# A nanobody against a fungal 3'-5' exonuclease domain-containing protein

The target is a 3'-5' exonuclease domain-containing protein from leotiomyceta.

Target sequence: MATVQNYSVVDTIPALSSLISSLNHLPTDPPSLFFDIEGIKLGRHGSISLMSLYVAPQSTTYIIDVHILSAEAFQVADTNNNSLKNILENADIPKVFFNIRNDSDALYSLYSISINGIIDIQLLELAT

Starting nanobody, numbered sequentially rather than by an antibody scheme: QVQLVESGGGSVQAGGSLRLSCAASGVTYLIVRMGWFRQAPGKQREFVAAINVLFGFPYYADSVKGRFTITRDNAKNTMYLQMDSLKPEDTAVYYCNALIVRRGGGLQYYWGQGTQVTVSS

Modelled complex:
């Protein structure tokens, strides 16, 4: 039996607003939100191209197209005035990142996002 | 109880190939990373390869890039390491490793018992 990974591309404001609404009241233990960021020269002078978000209770991966959405990716709000920026900055919502050093710098430098509530997965393979 | 079981080790001549498997069982929530480490006699354990299970990104040690390929069967919680162009320096016990998110327990690392790979010149 083959398992097909669920995924959805988010490259419009309505799709993003719908995603944000679906993230309300998710469990915090274990964490529900898993992020990875792709970009060019991540850091002060680079750009973020894609933000991948796995939402464990939904078993779904969202590919957020930051290249198309730009700052709207982080600022678009749902009907409760929640946004991706609010989620990323909220210490009470745990978020798992797969290599946070460059991601944190890029989010802050490019979009003024001070991420909080982070569980960083460091590479297990870098023993010694 | 989470268990990682390696298989596929053995002896091969230099230039040959082997395929390792690691099957995970007893997982109650989510595997986020699986990988391989190896330890040769008298040496420290070293990283070989890993895969980001959620997004599918493989990672390799420089010493194995281009010769080893890590893949995963999403349906079976099973990871594979295809080892081609094997060298005597690849001789080691190979350990499966996984990072697993557990209900109530957070993030935790698990290790298999290891499988021997021996490459003769």
């Amino acid at each position: 039996m083959a398992t097909v990974q669920n995924y959805s591309v988010v490259d419009t404001i309505p799709a993003l607003s719908s995603l944000i609404s679906s993230l309300n009241h998710l469990p915090t233990d274990p964490p529900s939100l898993f992020f990875d960021i792709e970009g060019i020269k991540l850091g002060r002078h680079g750009s973020i191209s894609l933000m991948s978000l796995y939402v464990a209770p939904q078993s779904t991966t969202y590919i957020i197209d930051v290249h198309i959405l730009s700052a709207e990716a982080f600022q678009v709000a749902d009907t409760n005035n929640n946004s991706l920026k609010n989620i990323l900055e909220n210490a009470d919502i745990p978020k798992v990142f797969f290599n946070i050093r460059n991601d944190s710098d890029a989010l802050y430098s490019l979009y003024s996002i001070s991420i909080n509530g982070i569980i960083d997965i460091q590479l297990l393979e870098l023993a010694t | 109880q989470v268990q990682l079981v390696e298989s596929g080790g053995g002896s091969v001549q230099a230039g040959g190939s082997l395929r390792l498997s690691c099957a995970a069982s007893g997982v109650t929530y989510l595997i986020v990373r699986m990988g391989w480490f190896r330890q040769a006699p008298g040496k420290q354990r070293e990283f070989v390869a890993a895969i980001n299970v959620l997004f599918g990104f493989p990672y390799y040690a420089d010493s194995v890039k281009g010769r080893f390929t890590i893949t995963r069967d999403n349906a079976k919680n099973t990871m594979y390491l295809q080892m081609d162009s094997l060298k005597p320096e690849d001789t080691a016990v190979y350990y499966c490793n996984a990072l697993i998110v557990r209900r109530g327990g957070g993030l935790q690392y698990y290790w298999g018992q290891g499988t021997q790979v021996t490459v003769s010149s």

All structures and effects on binding described here are computed estimates, not measurements.

## CDR1, CDR2 and the target's strands

The first trial applies F57Y to the starting binder, which serves as the template, and the mutation is predicted to be neutral for binding. In CDR2, F57 only grazes the target's D36 and E38, whereas tyrosine rests against D36 and hydrogen-bonds to it. Meanwhile, binder Y29 loses its hydrogen bond to the backbone of target P31, which may offset the gain. The template is unchanged.

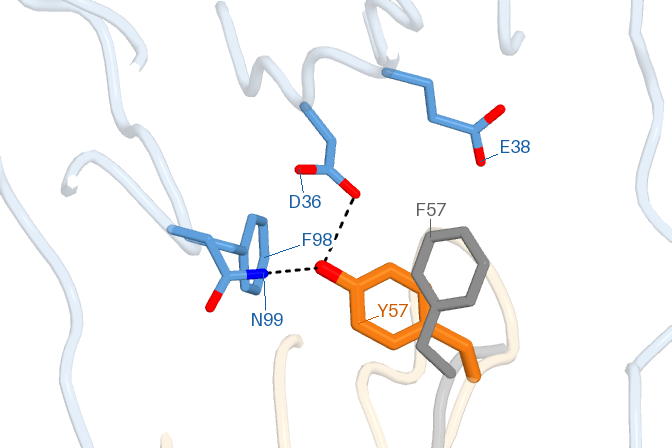
F57Y near target D36 and E38, with the old side chain in gray, the new one in orange and target residues in blue. The close-ups each come from a single predicted structure, whose polar contacts are dashed; the discussion ignores those that don't recur across predictions.

Versus the template, the Y29V/L30W/F55Q/R102L variant is expected to be the weaker binder, and it is set aside. In the template, binder F55 lies against the target's strand residues F35, D36, S52, L53, Y54 and T61, as well as loop residue F98. Binder Y29 meets target P30 and P31, binder L30 meets target F34 and Y54, and binder R102 skims target P30. The variant cannot be placed reliably, so its contacts are unknown, but a polar glutamine seems a poor substitute for so well surrounded a ring.

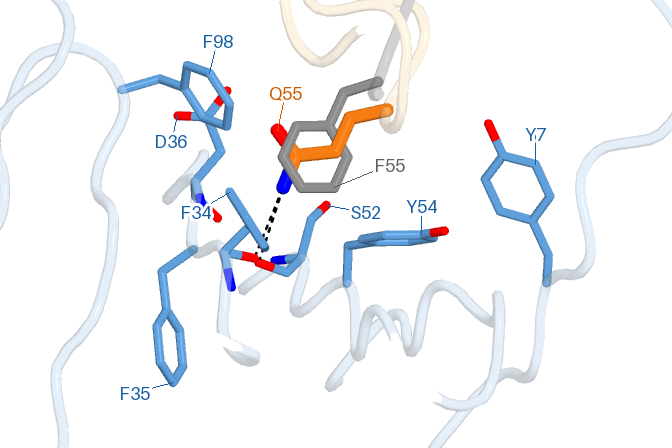
F55Q among target F34, D36, S52, Y54 and F98.

If we introduce V32I in CDR1, the prediction is steady binding. Isoleucine is one carbon larger than valine and touches the same hydrophobic target residues, F34, F98 and I121. Binder L107 gains contact with target L124, while binder R33 loses its hold on target L123 and the Q122 backbone. The template stays as it is.

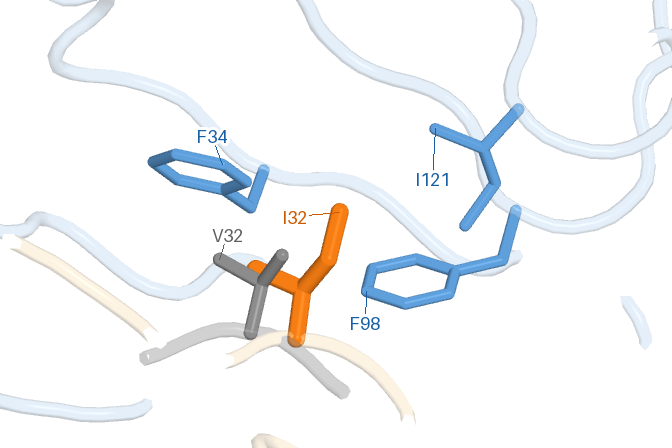
V32I beside target F34, F98 and I121.

Applied to the same template, F57L is predicted to be neutral and is not retained. Like phenylalanine, leucine makes only glancing contact with target D36 and E38. An aromatic ring therefore appears dispensable here.

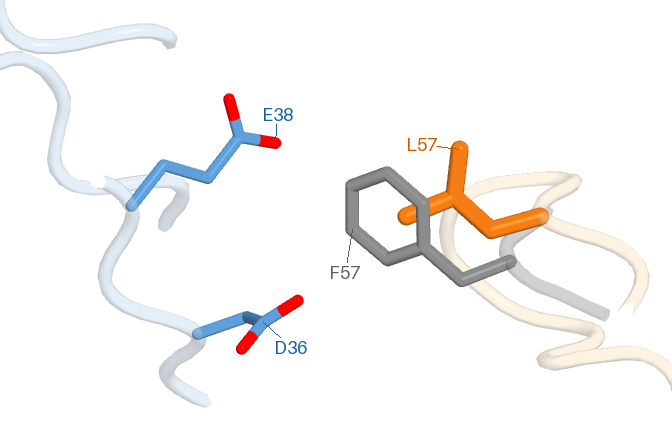
F57L next to target D36 and E38.

## The hydrophobic surface around target F34 and F98

Compared with the template, V32I/F57Y/R103K/Y109M is expected to be the stronger binder, and it becomes the new template. In CDR3, K103 settles against target P30, which arginine hardly reached, and M109 keeps the tyrosine's contact with target L124. Binder I32 now touches only target F34, and binder Y57 merely brushes target D36. Binder Y29 and R33 lose their hydrogen bonds to the target backbone, so the contacts do not readily explain the gain. Since V32I and F57Y are each neutral alone, it may come from the CDR3 mutations or from the combination.

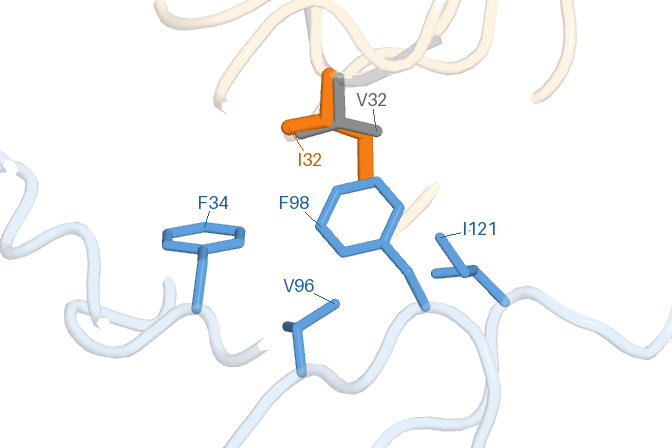
V32I with target F34, V96, F98 and I121.

With F55S, the prediction is much looser binding, and the template is kept. Binder F55 spans the target's strands from F34 to T61 and also touches F98, while the serine variant has no dependable bound structure. Because the mutation stands alone, the loss can be assigned to this position. A small polar side chain presumably leaves bare the surface that the ring covers.

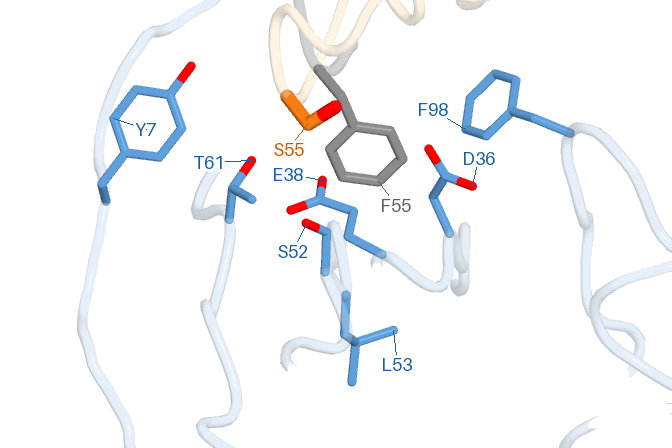
F55S near target D36, S52, L53, T61 and F98.

The L30Y/R33F/L54M combination is predicted to be detrimental and is dropped. In the template, binder L30 touches target F34 and binder R33 grazes target I121. Binder L54 nestles against target F34, Y54 and F98, with a backbone hydrogen bond to target Q5. The variant's placement is uncertain and no single cause emerges, but offering hydrophobic side chains to a hydrophobic surface is evidently not sufficient.

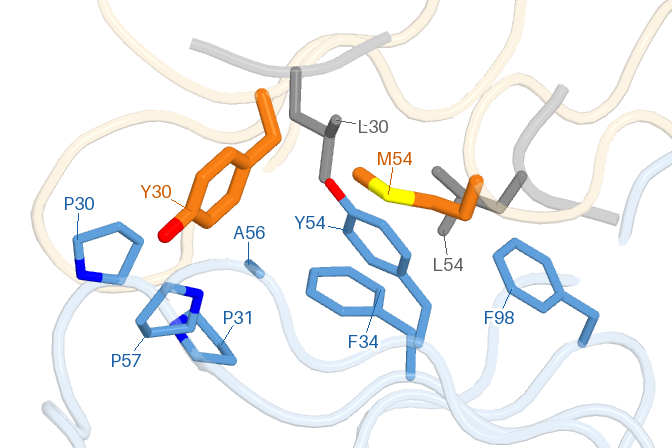
L54M and L30Y near target P30, F34, Y54 and F98.

Against the template, I32L/N52W/F55N is expected to be a far weaker binder, so it too is discarded. Binder I32 normally touches target F34 and binder N52 touches target F98, but no convincing complex emerges for the variant. Asparagine cannot supply the broad nonpolar face of F55, and a tryptophan at the nearby position 52 may add crowding.

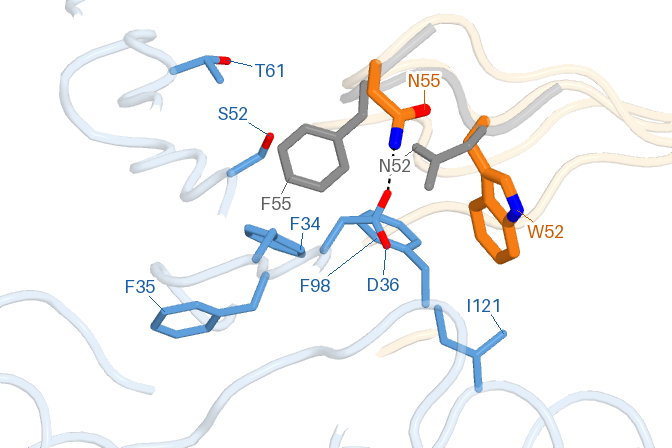
F55N and N52W around target F34, D36, S52 and F98.

If we introduce L30R/F55T/G104D, the model points to much looser binding, with no trustworthy arrangement of the two chains. The template is retained. Besides shrinking F55, these mutations put a charge where binder L30 meets target F34. They also place an acid at binder G104, whose backbone hydrogen-bonds to the acidic target D29. Any of these could contribute.

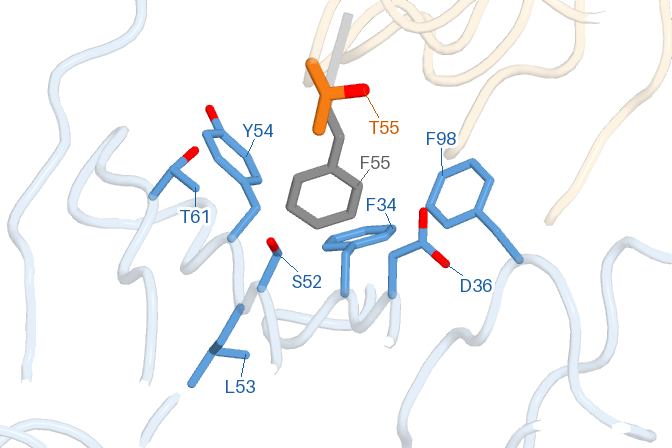
F55T, with the variant laid onto the earlier design's pose, near target F34, S52, Y54 and F98.

Applied to the template, Y29E/R33N/Y57I/G105A is predicted to be strongly detrimental and is not carried forward. Binder Y29 lies against target P30, whereas binder R33, Y57 and G105 only skim target I121, D36 and D29, respectively. The variant has no reliable binding mode even with F55 intact. One possible reason is that glutamate forfeits a favorable pairing of aromatic ring and proline while bringing negative charge toward target D29.

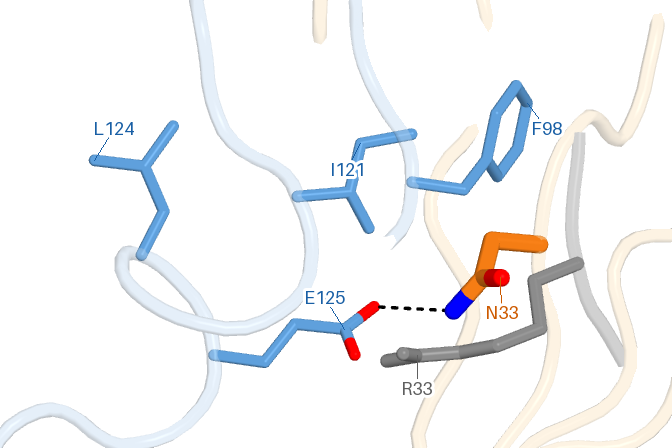
R33N near target F98, I121, L124 and E125.

Versus the template, R33M/L54V/F55L/M109Q is expected to bind far more weakly and is set aside. It shortens binder L54, which meets the target's aromatic residues, and makes binder position 109 polar beside target L124. Its new contacts cannot be established. Leucine keeps position 55 hydrophobic but lacks the flat ring, which may matter, although the accompanying mutations prevent a firm conclusion.

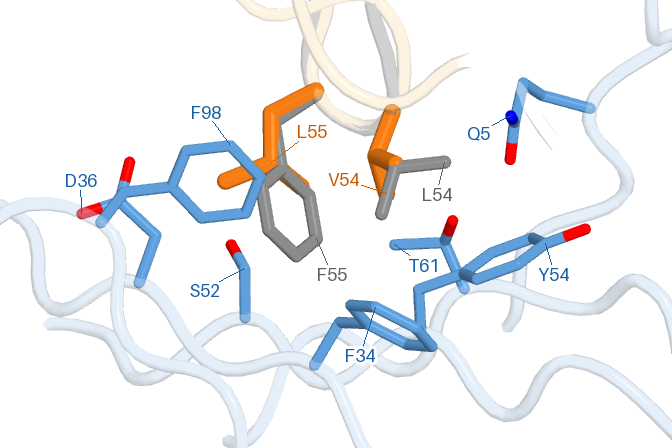
F55L and L54V, with the variant laid onto the earlier design's pose, near target F34, Y54 and F98.

## CDR2, CDR3 and the target's loops

With L54I/L99E/G105R, the prediction is tighter binding, and this variant becomes the template. Binder I54 keeps contact with target Y54 and F98 but gives up F34 and the backbone bond to Q5. Binder E99 touches target I121 as leucine did, and binder R105 has no persistent partner where glycine grazed target D29.

The gains appear elsewhere. Binder Y29 recovers its hydrogen bond to the target P31 backbone, binder V101 reaches P31, and binder K103 reaches target D29. A closer fit along this target loop may explain the improvement, though no one mutation can be credited.

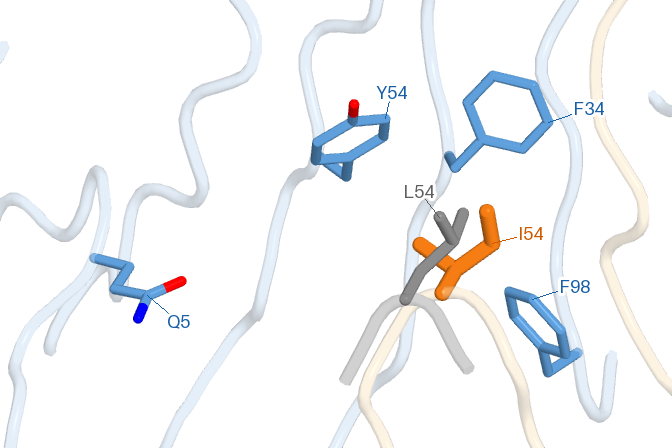
L54I beside target Q5, F34, Y54 and F98.

Applied to this new template, Q108N is predicted to be beneficial and is carried forward. In CDR3, glutamine has no lasting contact with the target, and the shorter asparagine only brushes target Q122. The gain belongs to this mutation, but so faint a contact does not explain it. An effect on the shape of CDR3 is one possibility.

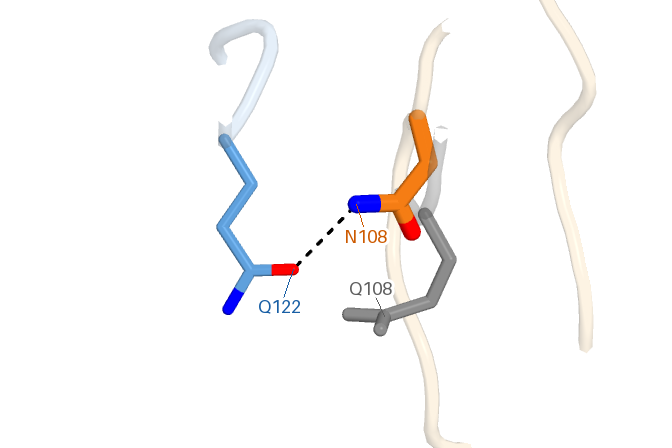
Q108N next to target Q122.

Relative to the updated template, R33F/I54W/F55H is expected to be a far weaker binder and is not adopted. Binder R33 now hydrogen-bonds to the backbone of target F98, which a phenylalanine side chain cannot do. Tryptophan adds bulk where binder I54 meets target Y54 and F98, and histidine offers a smaller, more polar ring than F55. With the variant's position unresolved, these remain candidate explanations.

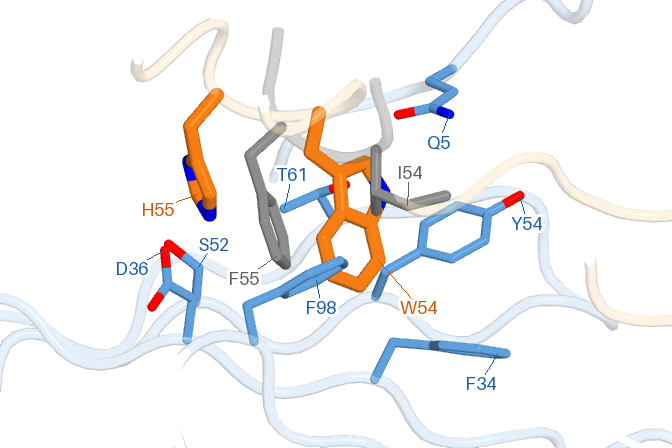
F55H and I54W among target F34, D36, Y54 and F98.

If we introduce I32L/F55G/K103R/G104S, much looser binding is predicted, and the template stands. The mutations affect binder I32 against target F34 and F98, and binder K103 and G104 along the target's D29 and P30. No credible complex is obtained. Glycine removes the side chain at position 55 altogether, which, judging from F55S, could suffice to explain the loss.

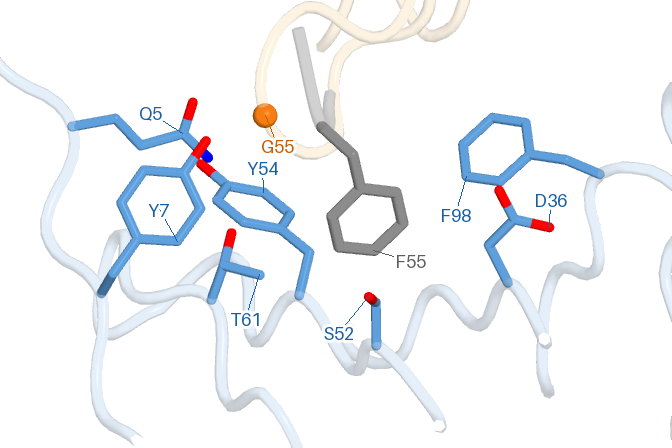
F55G near target D36, S52, Y54, T61 and F98.

## The loops at target D29 and I121

The R33I/I54L/R102Q combination is predicted to be detrimental and is left behind. Binder I33 exchanges arginine's bond to the target F98 backbone for contacts with target I121, L123 and L124. Binder L54 regains target F34, and binder Q102 loses arginine's light touch on target D29 and P30. The nanobody shifts and gains further hydrophobic contacts, but its V101 leaves target P31, and its K103 and G104 lose their links to target D29. The added contacts apparently do not compensate for those given up.

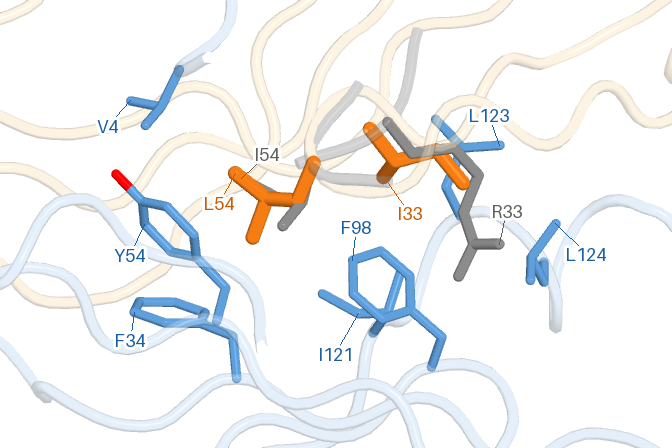
I54L and R33I with target F34, Y54, F98, I121 and L124.

Versus the template, I31R/Y57N/G104L/L107I is expected to be by far the weaker binder, and it is not kept. Binder position 31 stays out of steady contact, and binder N57 loses tyrosine's hydrogen bond to target D36. Binder L104 preserves the backbone bond to target D29. Binder I107 touches target I119 and I121 but lacks leucine's backbone-to-backbone bond with Q122.

The binder again shifts, bringing its R105 to target D29, P94 and I119, while its K103 leaves target D29 and its M109 leaves target I121. The lost hydrogen bonds and altered seating of CDR3 plausibly share the blame.

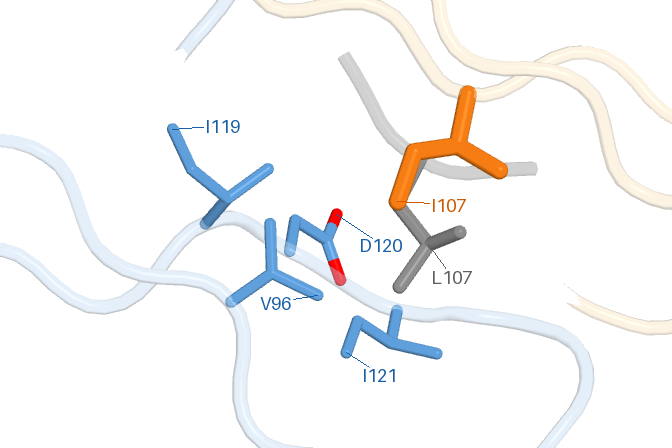
L107I beside target V96, I119, D120 and I121.

With K103P, the prediction is looser binding, so lysine stays. Proline maintains the contact with target P30 but loses target D29, and a new contact between binder Y57 and target D36 does not make up for it. Lysine's length and positive charge probably suit the acidic D29, and proline may also constrain the CDR3 backbone.

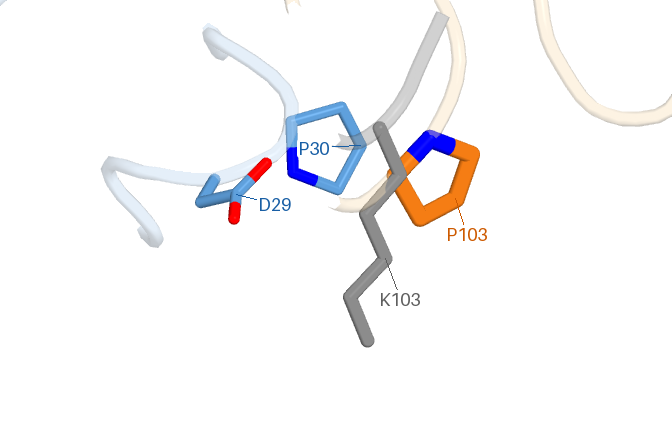
K103P beside target D29 and P30.

## What the target asks of a binder

The best design overall is the template established by Q108N, carrying V32I/L54I/F57Y/L99E/R103K/G105R/Q108N/Y109M. It is predicted to bind far better than the starting nanobody, with moderate confidence in the modelled interface.

Final sequence: QVQLVESGGGSVQAGGSLRLSCAASGVTYLIIRMGWFRQAPGKQREFVAAINVIFGYPYYADSVKGRFTITRDNAKNTMYLQMDSLKPEDTAVYYCNAEIVRKGRGLNMYWGQGTQVTVSS

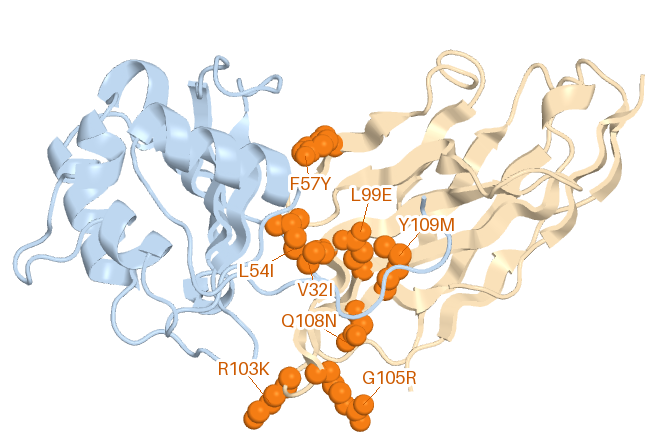
The final complex, with the target in pale blue, the binder in pale orange and side chains that differ from the start as orange spheres.

Above all, the predictions favor phenylalanine at binder position 55, lying across the target's strands and against F98. Every variant that replaces it fares worse, although only serine is tested alone. Around it, the favored design presents aliphatic binder residues L30, I32, I54 and V101 to the aromatic patch of target F34, Y54 and F98. Binder position 57 is more permissive, accepting phenylalanine, tyrosine or leucine.

Along the target loop from D29 to P31, the predictions favor binder Y29, lysine over proline at 103, and the backbone bond from G104. On the side of target I121 and Q122, they favor binder L107 with its backbone pairing, M109 alongside it, and asparagine over glutamine at 108. Binder R33 also seems worth keeping, though it is only ever replaced together with other residues.

The predictions argue against small or polar residues at binder position 55, and against combinations that gain hydrophobic contact elsewhere while drawing binder K103 away from target D29.